# A nanobody against the DNA polymerase III epsilon subunit

Target, the DNA polymerase III epsilon subunit from unclassified Parcubacteria (possibly a single domain): MDFESLKKFNRETIEKMDPIGGLYFIFNDRQEIIFIGKSKNNKKELLKHLNNASNKSGCILKNNPTYFWTGFWLGSESLEDLIEIYNPICNK

Starting nanobody, numbered sequentially along the chain: QVQLQESGGGLVQAGGSLRLSCAASGYTFSLYIFGWYRQAPGKEREFVAAINTDGDTEYADSVKGRFTISRDNAKNTVYLQMNSLKPEDTAVYYCAAENYREGPITYWGQGTQVTVSS

The predicted pose of the binder on its target:
Amino acid sequence: MDFESLKKFNRETIEKMDPIGGLYFIFNDRQEIIFIGKSKNNKKELLKHLNNASNKSGCILKNNPTYFWTGFWLGSESLEDLIEIYNPICNK
Amino acid sequence: QVQLQESGGGLVQAGGSLRLSCAASGYTFSLYIFGWYRQAPGKEREFVAAINTDGDTEYADSVKGRFTISRDNAKNTVYLQMNSLKPEDTAVYYCAAENYREGPITYWGQGTQVTVSS
């Protein structure tokens, strides 16, 4: 896993994001994927998780969220396929 | 691994146009999502445009209606057509590639300078 692509999962970092849509992956301190989501505004959605304000935020916050990554989402990959590939603990 | 090489940058007058190219090698080009980012001196790298494997696109609000991203799978090349250029478009422009099945990794080119003079 390329550390240079991962960003720290904290308010300072997330508040600097552009408010664009796409996929986001959340990782624990061992760089294991704990949650995969998609949103029309990843900045807003990641802030919701920090604030425990989304349905999956509780699971995410319990699992030592340390890093995140964002990527383009444009419809060619289904979220369900990614969940099957990576089996993140909080996507159940 | 993907290797990306940008070209087509340069000096252009405000109101002008420029077309950037990003040549991709080392992989099956058709499986990748591509994007353009830019970075002005003293600023963070910011999103410009993206295009997926099906040709769907997304743009930053600051470039909508002026910039067009496209891809040519036969030539393994991604393009950014930049019209109605403004001095605030001055930046190093980076091509980026992603394939989520390989992991949450972004591959970057080395960048090409675009300078828009008033």

All structures and outcomes here are computed predictions, with no experimental check.

## The binder's CDR loops and the target's aromatic patch

Introduced into the starting binder, aspartate 56 to isoleucine and proline 104 to leucine are a large predicted setback for binding. The mutant has no reliable pose. In the parent (the best design so far), Asp56 in CDR2 only grazes target Leu74, while Pro104 in CDR3 rests on target Phe25, Phe27 and Trp69 and makes a backbone hydrogen bond to Trp69. Losing the proline's rigid ring seems the likelier cause, though the swaps are not separated.

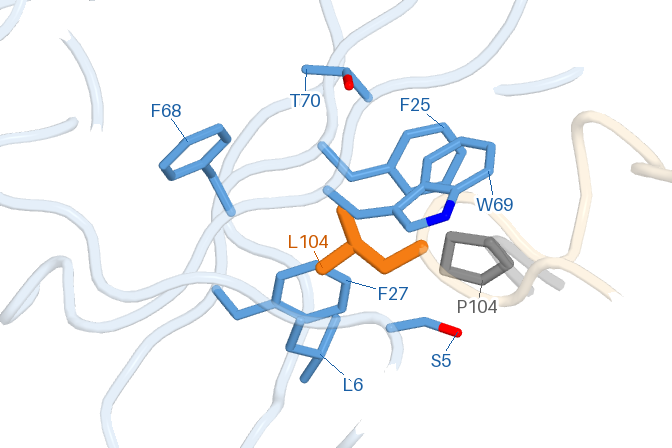
Proline 104 to leucine on the parent's pose near target Phe25, Phe27 and Trp69, with the old side chain gray, the new one orange and the target blue. Each close-up shows one of several predicted models, with close polar atoms joined by dashes; the description keeps to bonds found in a majority of the models.

Consider isoleucine 33 to leucine with aspartate 54 to phenylalanine. Predicted affinity is about level with the parent's, so neither is kept. Leu33 in CDR1 covers target Phe72 as isoleucine does. Phe54 leans on target Ser76, which the aspartate hardly reaches, but a small polar residue probably offers an aromatic ring little.

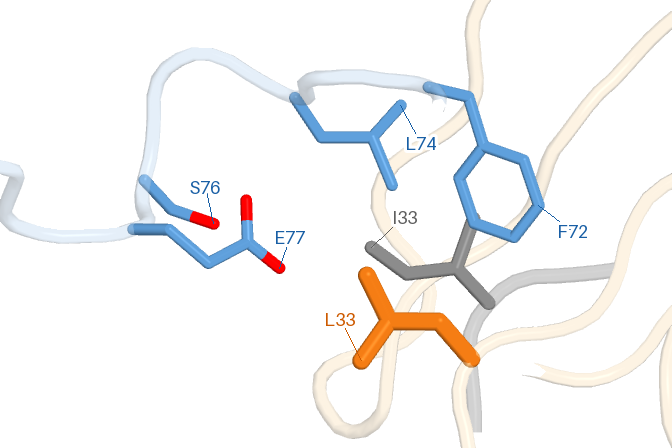
Isoleucine 33 to leucine beside target Phe72 and Leu74.

As a result of phenylalanine 34 to leucine and proline 104 to arginine, much of the predicted affinity is lost. No dependable pose emerges. Phe34 has little contact with target Phe72 and may mainly support the nanobody's fold. Arginine would put a flexible, charged chain where proline meets the target's aromatic rings. Either swap could be responsible.

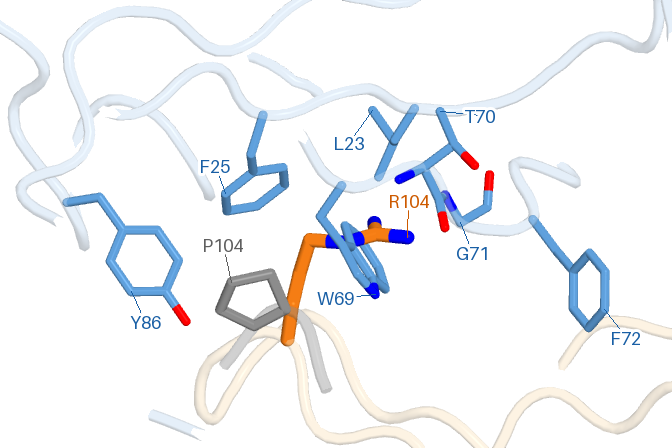
Proline 104 to arginine on the parent's pose, near target Phe25, Trp69 and Tyr86.

Isoleucine 33 to valine and isoleucine 51 to leucine are together a neutral change for predicted binding, and the parent stays. The shorter Val33 still reaches target Phe72, suggesting that various aliphatic side chains serve here. Ile51 only brushes target Leu74, and Leu51 makes no consistent contact.

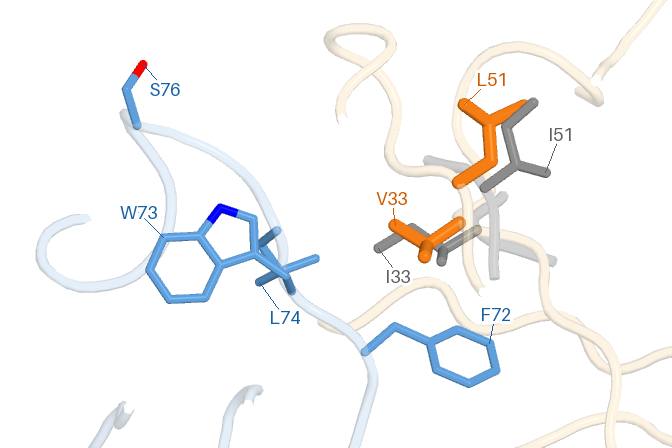
Isoleucine 33 to valine and isoleucine 51 to leucine, with target Phe72, Trp73 and Leu74.

## CDR2 and CDR3 along the edges of the patch

Take glutamate 58 to lysine with isoleucine 105 to arginine. Predicted affinity is raised, and this mutant becomes the parent. Position 58 stays peripheral, trading faint contact with target Gly21 and Leu74 for faint contact with Trp73. Arg105 lies against target Asp2, whereas isoleucine only skims Met1 and Trp69. Both swaps make the binder more positive, which may suit the target's nearby acidic residues.

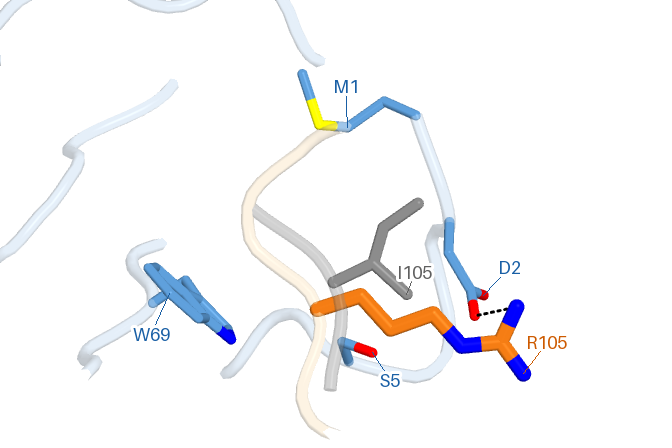
Isoleucine 105 to arginine near target Met1, Asp2 and Trp69.

With asparagine 52 to aspartate and glycine 103 to asparagine, predicted affinity is essentially neither gained nor lost, and both are dropped. Asp52 settles against target Leu74, which Asn52 scarcely touches in this parent. Asn103 keeps glycine's backbone hydrogen bond to target Tyr86. Binder Tyr100 gains contact with target Glu77 but leaves Gly71, and Pro104 loses its bond to target Trp69, so the shifts may cancel.

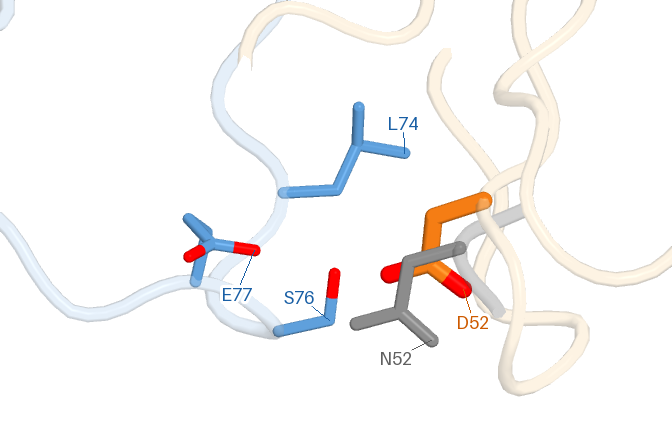
Asparagine 52 to aspartate beside target Leu74, Ser76 and Glu77.

Introduced together, asparagine 52 to arginine and lysine 58 to phenylalanine are a severe setback for modelled binding. The mutant finds no convincing pose. The parent's residues lie only lightly against target Leu74 and Trp73, so lost contacts do not explain this. The bulkier replacements may crowd that target loop.

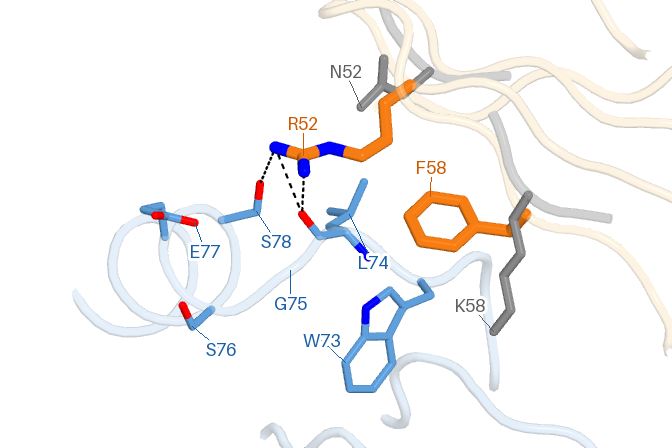
Asparagine 52 to arginine and lysine 58 to phenylalanine, by target Trp73, Leu74 and Glu77.

Consider glutamate 102 to valine and glycine 103 to leucine. Expected affinity rises, and both swaps are carried forward. Val102 makes a backbone hydrogen bond to target Tyr86, which glutamate barely reaches, and Leu103 retains its own. Elsewhere, Tyr100 meets target Phe25, Asp54 bonds to target Ser76, and Lys58 bonds to the backbone of target Gly21. Arg101 and Pro104 give up backbone bonds to target Tyr86 and Trp69, respectively. The loop appears to reseat, perhaps helped by shedding a negative charge near the target's acidic helix.

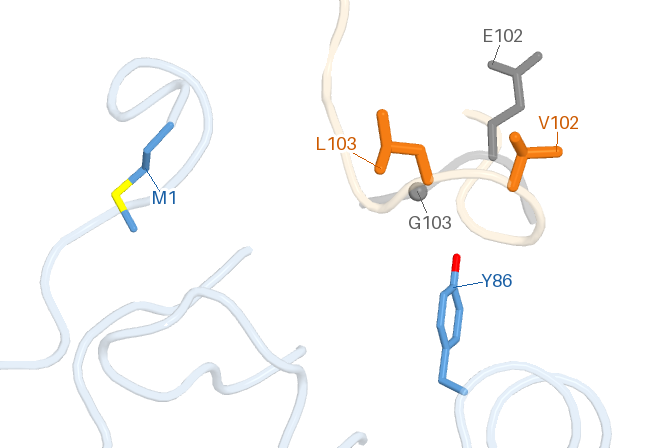
Glutamate 102 to valine and glycine 103 to leucine, with target Met1 and Tyr86.

## Polar contacts at the rim and the middle of CDR3

As a result of arginine 101 to valine and arginine 105 to alanine, predicted affinity falls steeply. No trustworthy pose remains. In the parent, Arg101 forms a salt bridge with target Asp81 and lies on Ile85, while Arg105 pairs with target Asp2. The short replacements probably cannot span these gaps, and they remove both charges at once.

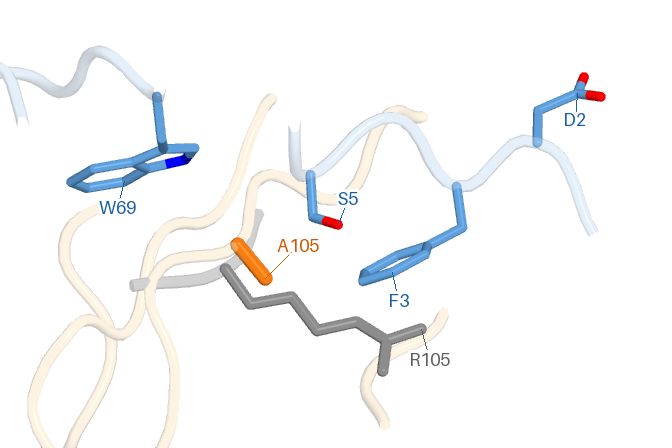
Arginine 105 to alanine near target Asp2, Phe3 and Trp69.

Lysine 58 to glutamate with valine 102 to leucine is a large setback for computed binding. Glutamate cannot donate lysine's hydrogen bond to the backbone of target Gly21, and it draws away from Leu74. Leu102 loses the backbone bond to target Tyr86. The Asp54 bond to target Ser76 and the Tyr100 contact with target Phe25 also go. Ala96 now meets target Phe72 and Arg101 pairs with target Glu77, evidently without compensating.

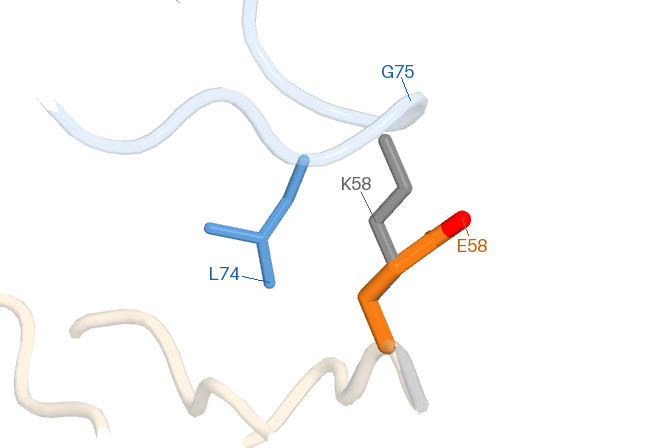
Lysine 58 to glutamate near target Leu74 and Gly75, with the parent laid onto the mutant's pose.

Consider aspartate 54 to tyrosine and proline 104 to glycine. Predicted affinity is sharply lowered, with no credible pose. The pair removes the aspartate that bonds to target Ser76 and the proline ring that fits against target Phe25, Phe27, Trp69 and Tyr86. Since an earlier parent tolerates phenylalanine at 54, suspicion falls on the glycine, which would leave a gap and loosen the loop.

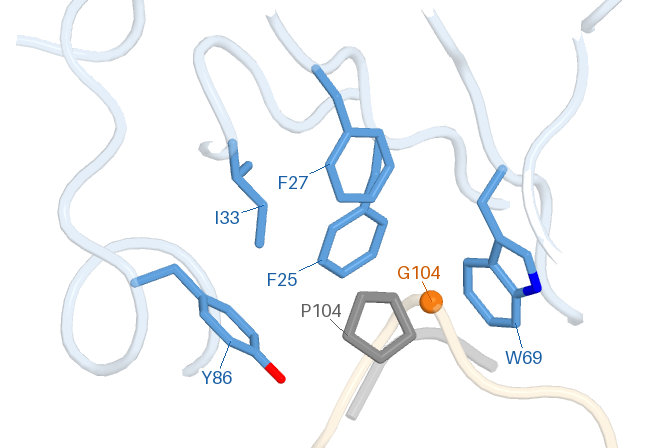
Proline 104 to glycine on the parent's pose, among target Phe25, Phe27, Trp69 and Tyr86.

Through aspartate 56 to asparagine and leucine 103 to arginine, predicted affinity is gained, making this mutant the new parent. Asn56 keeps the hydrogen bond to target Ser76 and adds contact with Leu74. Arg103 keeps the backbone bond to target Tyr86. Framework residues Arg45, Tyr94 and Trp108 also close onto target Phe3. The wider interface and more positive charge may both help, though neither swap is tested alone.

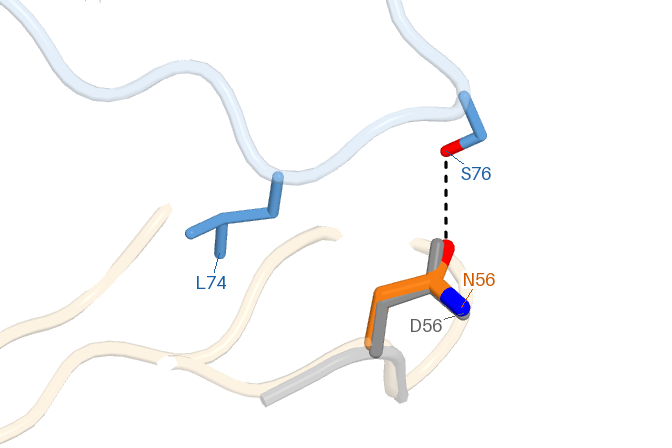
Aspartate 56 to asparagine beside target Leu74 and Ser76.

## Binder residues facing target Trp69, Phe72 and the helix

Introduced into this parent, phenylalanine 34 to leucine and proline 104 to leucine are a major predicted setback. No pose can be trusted. Phe34 again only grazes target Phe72, while Pro104 nestles against the target's Phe25, Phe27, Ile33 and Trp69. Leucine is also hydrophobic, so proline's shape and backbone constraint may be what counts, although Leu34 could contribute to the loss.

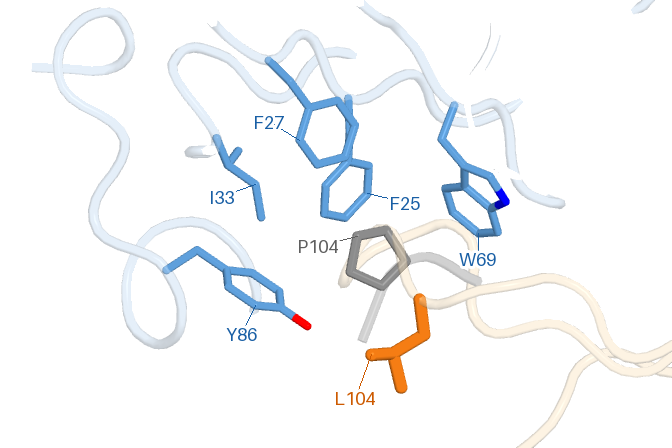
Proline 104 to leucine on the parent's pose, with target Phe25, Phe27, Ile33 and Trp69.

Take alanine 50 to tryptophan with glutamate 98 to isoleucine. Modelled affinity drops far below the parent's, and the pose becomes uncertain. Ala50 sits against target Phe72 and Leu74, probably with no room for tryptophan. Glu98 runs along target Trp69, Gly71 and Phe72 and hydrogen bonds to the Phe72 backbone, which isoleucine's side chain cannot do. Either change might suffice.

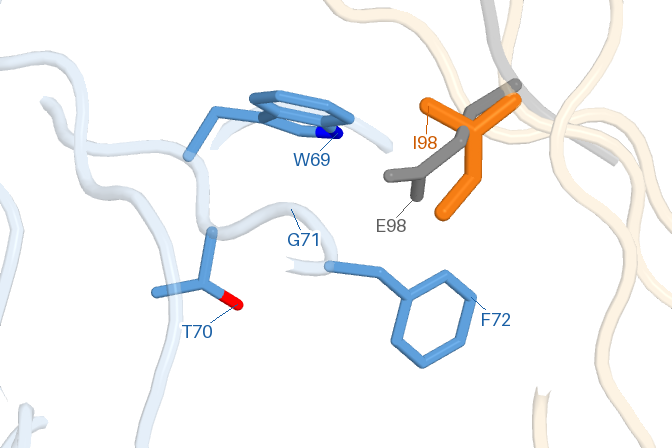
Glutamate 98 to isoleucine on the parent's pose, along target Trp69, Gly71 and Phe72.

As a result of tyrosine 100 to glutamate and arginine 105 to phenylalanine, predicted affinity is largely lost. The mutant lacks a reliable pose. Tyr100 fills a hydrophobic site lined by target Leu23, Phe25, Trp69 and Leu82, bonding to the Phe72 backbone and, through its own backbone, to Tyr86. Glutamate would bury a charge there. That is the likelier cause, as Arg105 now only skims target Ser5 and Trp69.

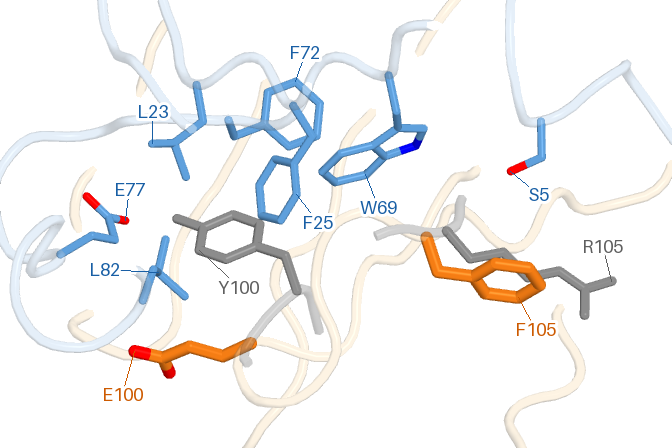
Tyrosine 100 to glutamate and arginine 105 to phenylalanine on the parent's pose, with target Leu23, Phe25, Trp69 and Leu82.

Glycine 35 to proline with arginine 103 to aspartate is a large setback for expected binding. Pro35 gains contact with target Phe72, and Asp103 retains the backbone bond to target Tyr86. In CDR2, however, Ala50 leaves target Leu74, and Asn52 and Asn56 lose their bonds to target Ser76. Proline may distort the strand next to CDR2, and the charge reversal may be unwelcome near the acidic helix.

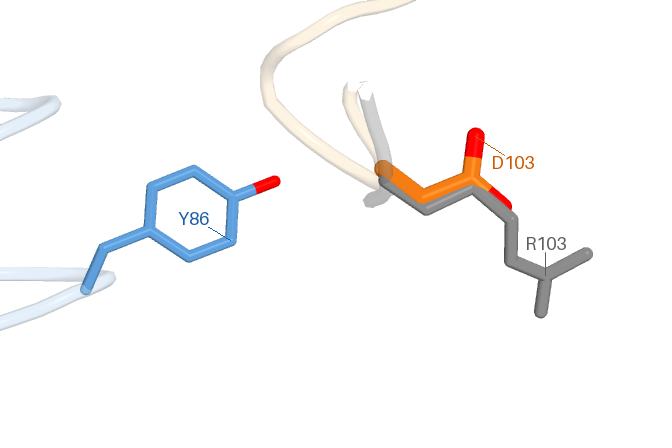
Arginine 103 to aspartate beside target Tyr86.

Consider arginine 101 to tryptophan and arginine 105 to lysine. Predicted affinity hardly moves, and the parent is retained. Trp101 gives up the salt bridge to target Asp81 but keeps contact with Ile85 and spreads onto Glu77 and Leu82, so added packing seems to offset the lost charge pair. Lys105 grazes target Ser5 and Trp69 just as arginine does.

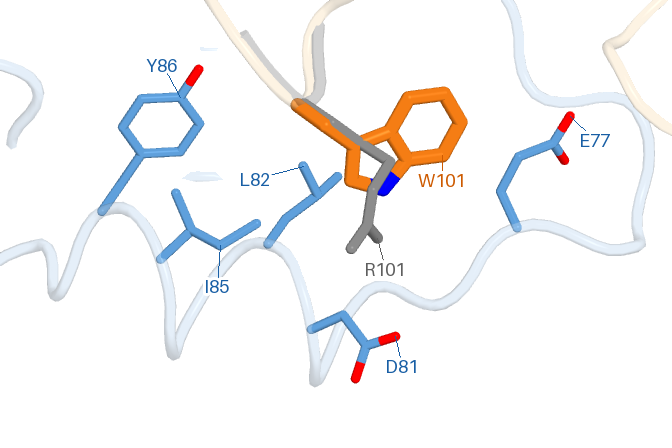
Arginine 101 to tryptophan against target Glu77, Asp81, Leu82 and Ile85.

## What the target wants from a binder

The best design carries aspartate 56 to asparagine, glutamate 58 to lysine, glutamate 102 to valine, glycine 103 to arginine and isoleucine 105 to arginine. It has a confidently modelled interface and is predicted to bind far better than the starting nanobody.

Its sequence is: QVQLQESGGGLVQAGGSLRLSCAASGYTFSLYIFGWYRQAPGKEREFVAAINTDGNTKYADSVKGRFTISRDNAKNTVYLQMNSLKPEDTAVYYCAAENYRVRPRTYWGQGTQVTVSS

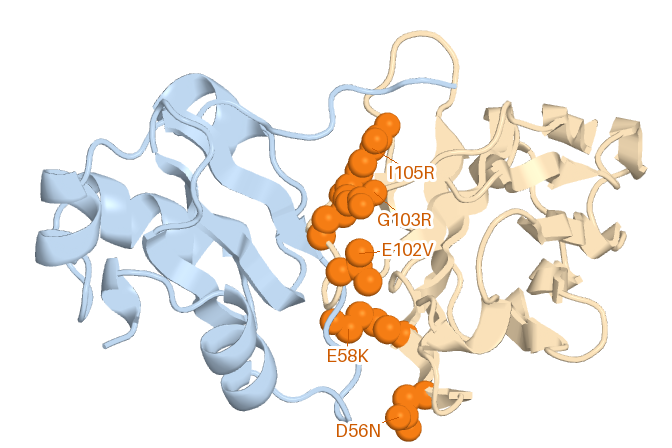
The whole final complex, with the target pale blue, the binder pale orange and side chains that differ from the start as orange spheres.

The predictions favor keeping the CDR3 core: Glu98 bonded to the backbone of target Phe72, Tyr100 in the hydrophobic site, and Pro104 against target Phe25, Phe27 and Trp69. Target Phe72 is covered by binder Tyr37, Phe47, a small Ala50 and an aliphatic residue at 33, while the framework meets target Met1 and Phe3.

At the rim, they favor a large side chain at binder position 101, arginine or tryptophan, to reach the target's helix. Val102 and position 103 hold target Tyr86 through their backbones, which leaves some side-chain freedom at 103. In CDR2, small polar residues at 52, 54 and 56 suit target Ser76, and Lys58 reaches the backbone of target Gly21. Each improvement also makes the binder less acidic or more basic.

Every swap is tested in a pair, so individual blame is an inference. With that caveat, the predictions argue against replacing Pro104, Tyr100 or Glu98, adding bulk at 50 or 52, putting leucine at 34 or proline at 35, shortening 101 and 105 together, and placing acidic residues at 58 or 103.